# A nanobody against a phage tail assembly protein

The nanobody covers a largely helical surface and the adjoining C-terminal stretch of a phage tail assembly protein from Hyphomicrobiales.

Target sequence, possibly one domain of the protein: MSEPVKVKLSTTYKLAGVETDEITIREPKVADLITVESVSNGGGNNAVLTLMIAQLSGATQPEIAQFSISDYKRCSKIVTPFLIEASADGDA

Starting nanobody: EVQLQASGGGLVQAGGSLRLSCAASRSLSSFFFHGWYRQAPGKQRELVASILSIGTTDYPDSVKGRFAISRDNAENTVYLQMNSLKPEDTAVYYCNTIDSRLRSFWGQGTQVTVSS

A model of the two together, with the target as the first chain:
């Protein structure tokens, strides 16, 4: 069982109604993966990363989109293994 | 729908270098993730380099500092530069990409053999 990962942010943001300089990213559940796939349909490449960060942290996509590039990259690195594991053979 | 052509493998002496190429049949802008994996006989496939659409790279400790992933959007090609090669790097190397719909695509493997 993976523990949630805490990520220190470069500044304070308002996330889900709370002012914080830290975001906590939990392990995804199946429902999270279904949501990301269904909402990201037709979106750009960054939509997938942004949506997974938002889904697993409880923040909203607009809130994640406000992150500095360095904060965003740190969070993206954490969620990427989950996206790799969730991916399916695309030979269709 | 997406074809990946991996090349650049071969036989090399320990301490040598190789550059692997992975040419995609579609613009690299279609994918959020590119990765190189390797698999030696009797072992599980392992990720040895990744690059995200936002430019973030990652490597396991076993290759960090020796391998470098890069991409060339004009050529629709992802590269793996492998330096200071060791016999334990001997494996079939596969390139992989994942699109925004979480569809994963794989190239055919290219053999890398590092002699002592």
């Amino acid at each position: 069982m993976s523990e949630p990962v805490k990520v220190k942010l470069s500044t304070t943001y308002k996330l889900a109604g709370v002012e914080t300089d830290e975001i906590t990213i939990r392990e995804p559940k199946v429902a999270d993966l279904i949501t990301v796939e269904s909402v990201s349909n037709g979106g750009g490449n960054n939509a997938v990363l942004t949506l997974m960060i938002a889904q697993l942290s409880g923040a909203t996509q607009p809130e994640i989109a406000q992150f500095s590039i360095s904060d965003y990259k740190r969070c993206s690195k954490i969620v990427t293994p989950f996206l790799i594991e969730a991916s399916a053979d695309g030979d269709a | 729908e997406v074809q990946l052509q991996a090349s650049g493998g071969g036989l090399v002496q320990a301490g040598g270098s190789l550059r692997l190429s992975c040419a995609a049949s579609r613009s690299l802008s279609s994918f959020f993730f590119h990765g190189w994996y390797r698999q030696a006989p009797g072992k599980q496939r392992e990720l040895v380099a990744s690059i995200l659409s936002i430019g973030t790279t990652d490597y396991p400790d076993s290759v960090k500092g020796r391998f470098a992933i890069s991409r060339d959007n004009a050529e629709n090609t992802v590269y793996l530069q492998m330096n200071s090669l060791k016999p334990e790097d001997t494996a079939v190397y596969y390139c992989n990409t994942i699109d925004s719909r979480l569809r994963s695509f794989w190239g055919q493997g290219t053999q890398v053999t590092v002699s002592s």

Residues are numbered sequentially along each chain, without an antibody numbering scheme. Every structure and outcome here comes from computation rather than experiment. Each design mutates the binder and is compared with the parent sequence, the best so far, which it replaces only if it improves on it.

## CDR1 and CDR3 against the helices

What would you anticipate for binding from Phe32 to Leu?

Prediction: An improvement, and Leu32 is carried forward. This CDR1 residue keeps its backbone hydrogen bond to target Asn45, still packs against Asn45, Leu49 and Leu83, and also reaches Val48. The smaller, flexible side chain may settle better into this largely hydrophobic patch.

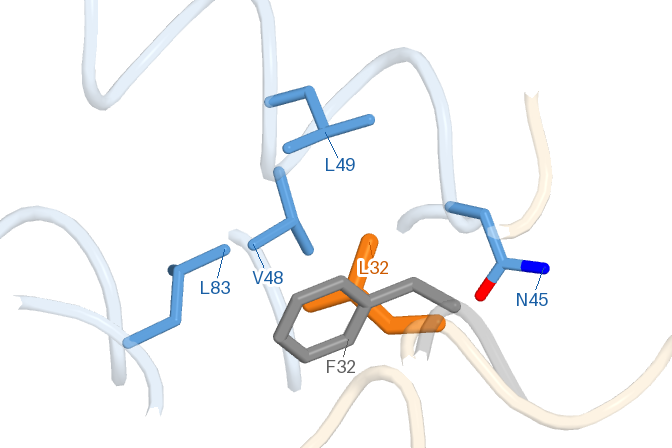
Phe32 to Leu, with the old side chain gray, the new one orange, and target Asn45, Val48, Leu49 and Leu83 blue. Here and below, any dashes link polar atoms that lie close in one sampled model; the discussion ignores those that don't recur across predictions.

Is the nanobody a worse binder after Ile98 to Leu?

Prediction: Yes, far worse. In CDR3, Ile98 rests against target Ile84 and Ser87, whereas the mutant cannot be placed reliably. The two side chains are isomers, so branching probably matters.

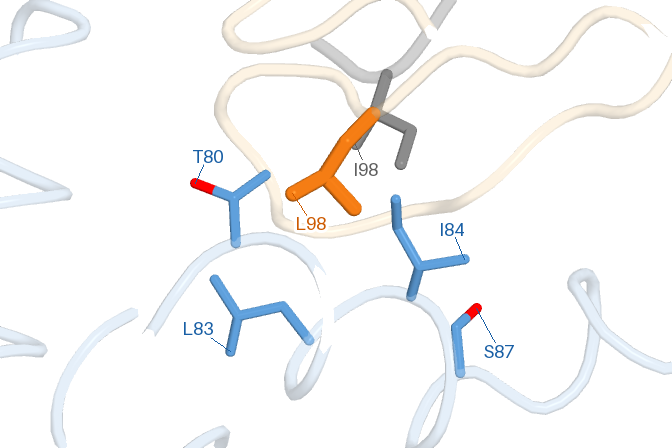
Ile98 to Leu beside target Thr80, Leu83, Ile84 and Ser87.

## CDR2 and its neighbors

Do Gly55 to Asp and Asp58 to Thr together make a better or a worse binder?

Prediction: A better one, and both join the parent sequence. Gly55 has no steady contact, while Asp55 grazes target Lys73, perhaps attracted by its charge. Thr58 still leans on target Lys77 but gives up aspartate's salt bridge. Neither mutation can be credited alone.

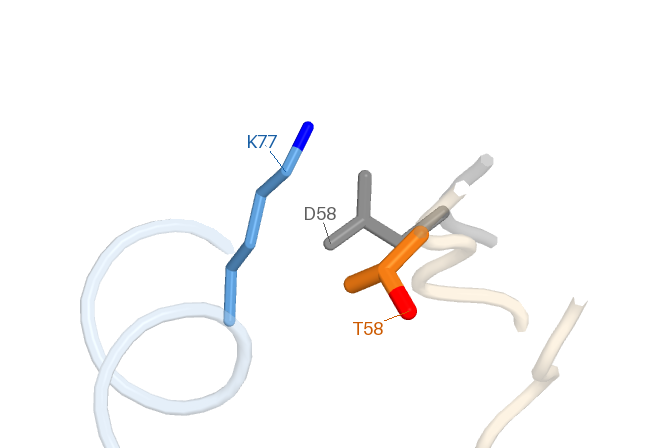
Asp58 to Thr beside target Lys77.

Does binding survive Phe33 to Gln with Ser53 to Tyr?

Prediction: No, it weakens greatly, leaving no dependable pose. In the parent sequence, Phe33 covers target Thr80 and Ile84, and Ser53 meets target Asn45. Lost hydrophobic packing, crowding by tyrosine, or both could be responsible.

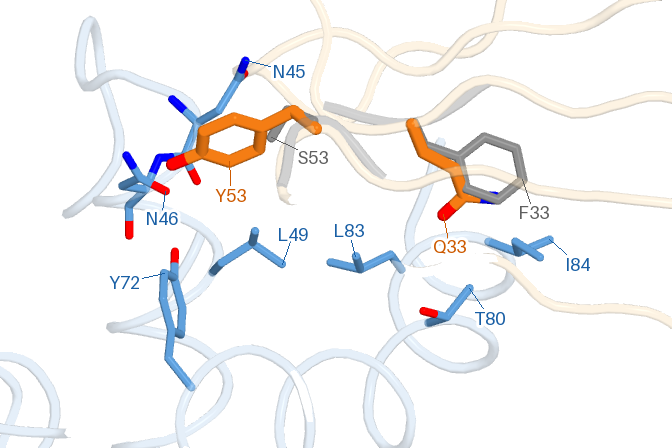
Phe33 to Gln and Ser53 to Tyr, overlaid on the parent pose near target Asn45, Thr80 and Ile84.

## The target's C-terminal stretch and the CDR1 patch

Does Phe105 to His leave affinity intact?

Prediction: Yes, it is about the same, and Phe105 stays. Either ring at this CDR3 position lies against target Gly90. Histidine adds a hydrogen bond to target Asp91, but binder Leu32 and Thr58 lose contact with target Leu49 and Lys77, respectively.

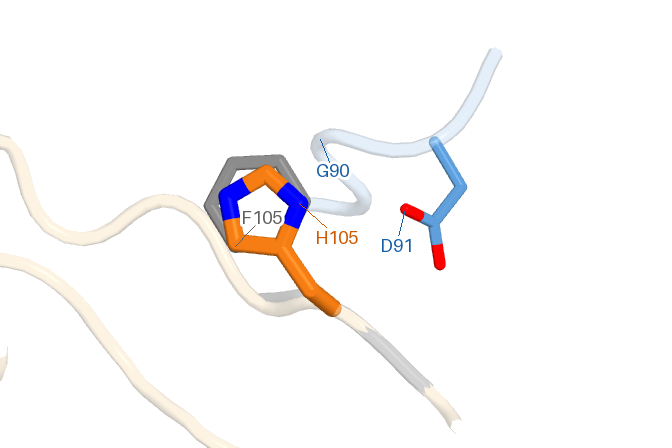
Phe105 to His beside target Gly90 and Asp91.

Will Ser104 to Asp let the binder engage more strongly?

Prediction: No, far less strongly. The backbone of Ser104 hydrogen-bonds to target Ala88 and Gly90, and no convincing complex forms with aspartate. Repulsion from target Asp89 and Asp91 may disrupt that backbone pairing.

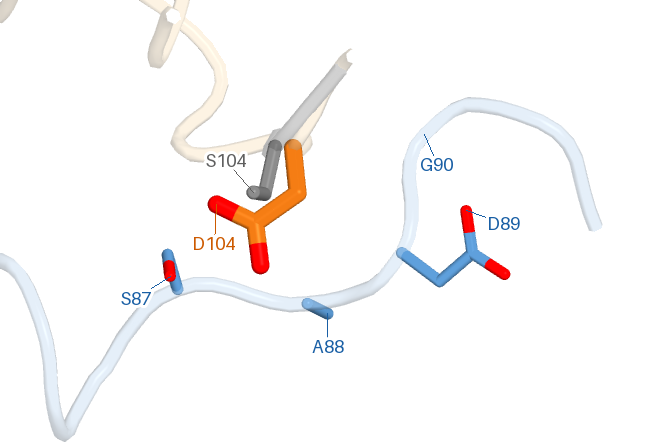
Ser104 to Asp, overlaid on the parent pose near target Ala88, Asp89 and Gly90.

What would you expect from Leu32 to Phe in the current parent sequence?

Prediction: A decline. Phenylalanine touches the same target residues as leucine, including Val48, suggesting that fit matters more than reach. Among shifts elsewhere, binder Thr56 loses the hydrogen bond to target Ser76 that appears with Leu32.

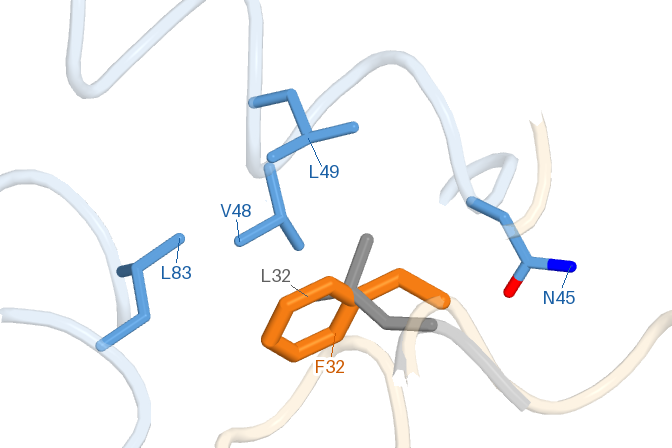
Leu32 to Phe beside target Asn45, Val48, Leu49 and Leu83.

Is binding worse after Ser30 to Arg with Ser104 to Pro?

Prediction: Yes, it is worse. Binder position 30 only brushes target Asn45 either way. Pro104 touches target Ser87 but loses the backbone bonds to Ala88 and Gly90. Proline's missing amide hydrogen is a plausible cause, though the pair does not isolate it.

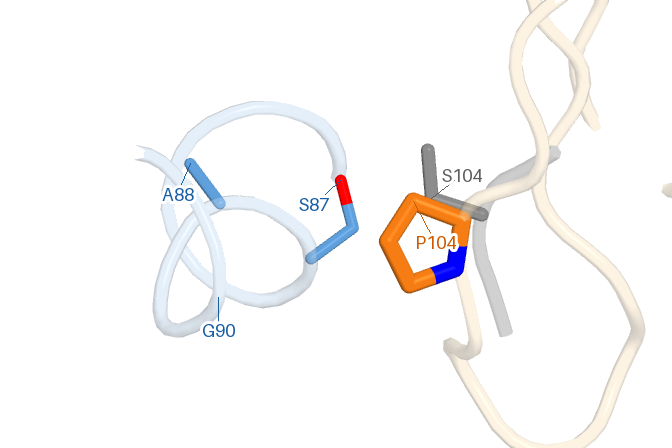
Ser104 to Pro beside target Ser87, Ala88 and Gly90.

Would you judge the binder better or worse with Phe33 to Ser and Ser53 to Leu?

Prediction: Much worse, with no trustworthy placement. Again, a polar residue replaces the ring covering target Thr80 and Ile84 while a larger one arrives beside target Asn45. Either change could be at fault.

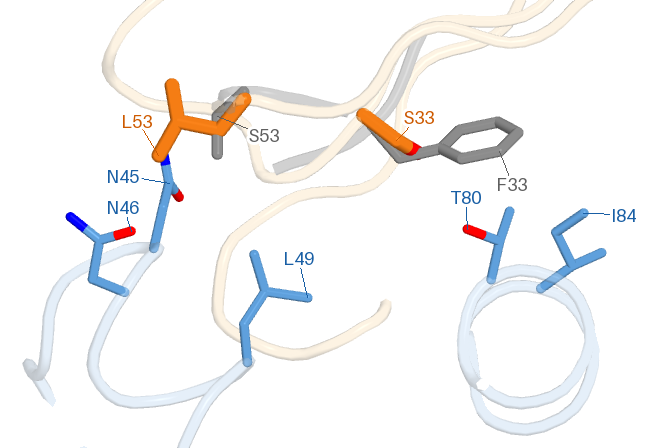
Phe33 to Ser and Ser53 to Leu, overlaid on the parent pose near target Asn45, Thr80 and Ile84.

Does binding withstand Phe31 to Ser with Leu32 to His?

Prediction: No, it weakens sharply and the pose becomes uncertain. Both original residues hydrogen-bond to target Asn45 through their backbones. Polar histidine may suit target Leu49 and Leu83 poorly, or losing Phe31 may reshape CDR1.

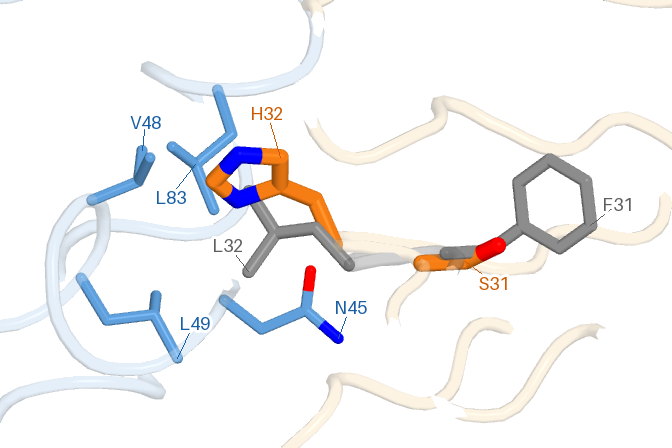
Phe31 to Ser and Leu32 to His, overlaid on the parent pose near target Asn45, Leu49 and Leu83.

## Across CDR2 and CDR1

Does Thr57 to Ile leave affinity unchanged?

Prediction: No, affinity increases, and Ile57 is carried forward. Both residues at this CDR2 position only skim target Lys77, and binder Thr58 stops packing against that lysine. The contacts do not explain the gain.

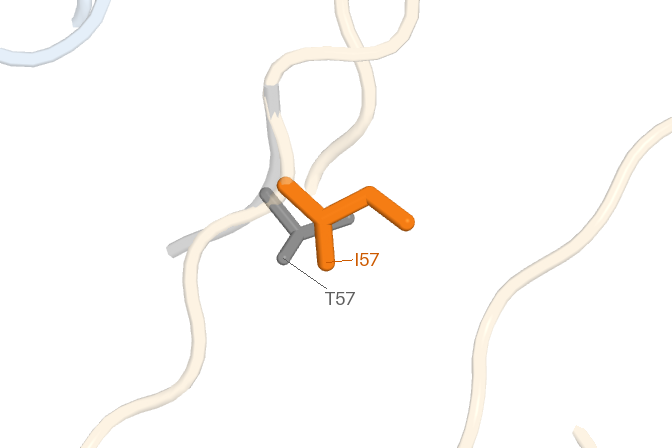
Thr57 to Ile, with no target residue near enough to draw.

Will Ser30 to Tyr make the binder hold more tightly?

Prediction: No, about as tightly, so Ser30 stays. Like serine, the larger ring scarcely reaches target Asn45, suggesting a peripheral position.

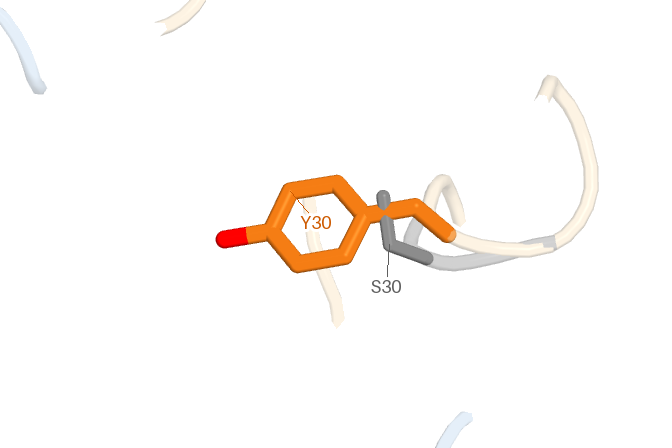
Ser30 to Tyr, with no target residue near enough to draw.

What outcome would you anticipate from Leu32 to Tyr with Ile54 to Thr?

Prediction: A steep decline, without a credible pose. Leu32 packs against target Asn45, Leu49 and Leu83, and Ile54 against target Leu49, Tyr72 and Lys73. Both mutations bring hydroxyls to largely nonpolar contacts, and either may spoil the fit.

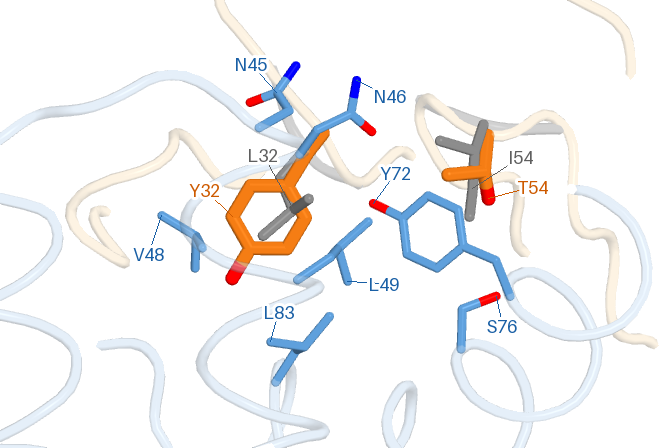
Leu32 to Tyr and Ile54 to Thr, overlaid on the parent pose near target Leu49, Tyr72 and Leu83.

## Along CDR3

With Ile57 now present, is binding worse after Phe105 to His?

Prediction: No, it is about the same, and Phe105 remains. Histidine again keeps the contact with target Gly90 and hydrogen-bonds to Asp91, as does the backbone of binder Trp106 this time. Such bonds may gain little over bonds to water.

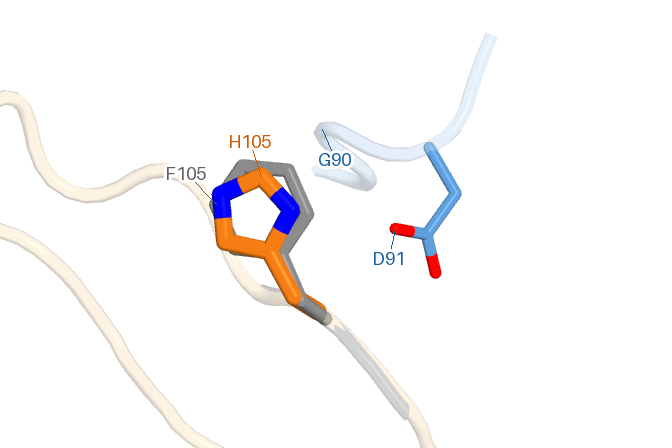
Phe105 to His beside target Gly90 and Asp91.

Does Leu102 to Tyr give a better or a worse binder?

Prediction: A worse one. Tyrosine keeps leucine's backbone bond to target Ala88, adds packing against target Leu33, Met52, Leu83 and Ala86, and hydrogen-bonds to the Leu33 backbone. These richer contacts leave the decline unexplained.

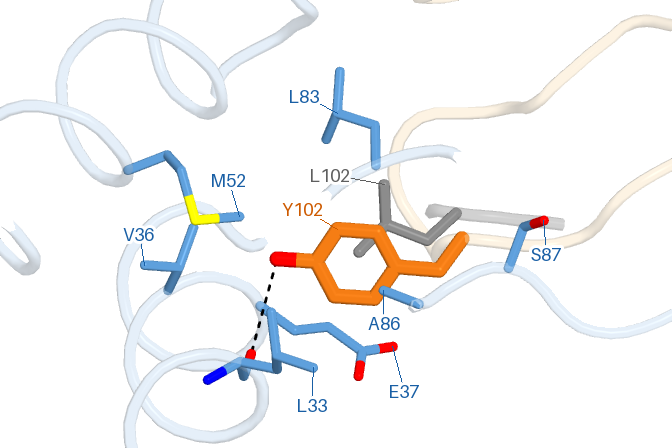
Leu102 to Tyr beside target Leu33, Met52, Leu83 and Ala86.

## CDR2 beside target Tyr72

Does binding come through Ile54 to Asp intact?

Prediction: No, it weakens greatly, and no reliable complex emerges. Ile54 nestles against target Leu49, Tyr72 and Lys73. A short, charged side chain probably fills this site poorly and is costly to bury, despite the nearby lysine.

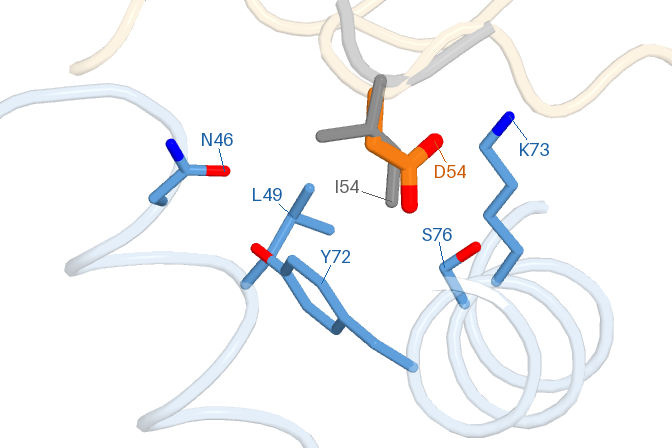
Ile54 to Asp, overlaid on the parent pose near target Leu49, Tyr72 and Lys73.

Is affinity preserved by Ile54 to Phe?

Prediction: No, it drops sharply. The ring keeps target Tyr72 and Lys73 but trades Leu49 for Ile69, and the residue gains a backbone hydrogen bond to Lys73. Binder Leu32 also loses target Leu49 and Leu83, suggesting that the extra bulk unseats CDR1.

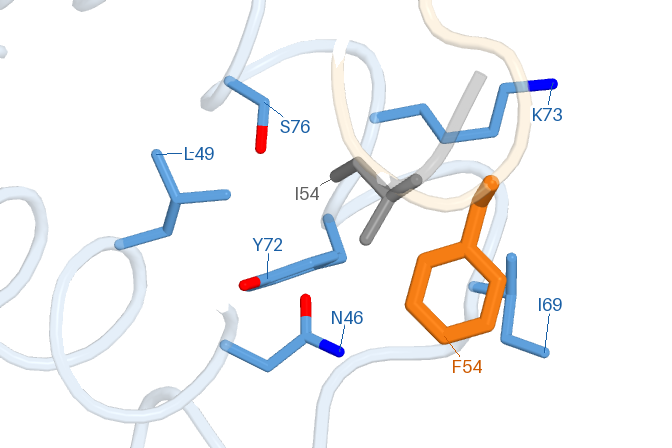
Ile54 to Phe beside target Leu49, Ile69, Tyr72 and Lys73.

## The whole interface

The best design combines Phe32 to Leu, Gly55 to Asp, Thr57 to Ile and Asp58 to Thr. It is predicted to bind far better than the starting nanobody, with a confidently modelled interface.

Final sequence: EVQLQASGGGLVQAGGSLRLSCAASRSLSSFLFHGWYRQAPGKQRELVASILSIDTITYPDSVKGRFAISRDNAENTVYLQMNSLKPEDTAVYYCNTIDSRLRSFWGQGTQVTVSS

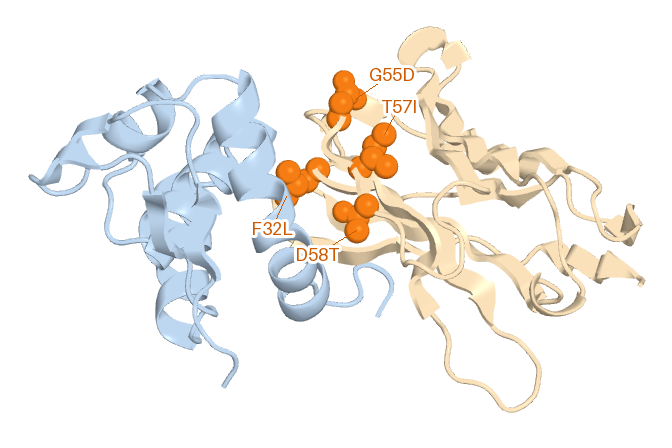
The final complex, with the target pale blue, the binder pale orange and the side chains that differ from the start as orange spheres.

Against the target's helices, the predictions favor closely fitting aliphatic side chains: binder Leu32 on Leu49 and Leu83, binder Ile54 on Leu49 and Tyr72, and binder Ile98 on Ile84. They also support keeping the binder's aromatic Phe31 and Phe33 and small Ser53, although these change only in paired mutations. In CDR2, they favor Ile57 and the combination of Asp55 with Thr58.

Along the target's C-terminal stretch, the predictions favor backbone pairing through binder Leu102 and Ser104. The binder tolerates histidine at 105 and, in CDR1, tyrosine at 30. The changes to avoid are aromatic rings at 32, 54 or 102, aspartate at 54 or 104, altered branching at 98, and probably proline at 104.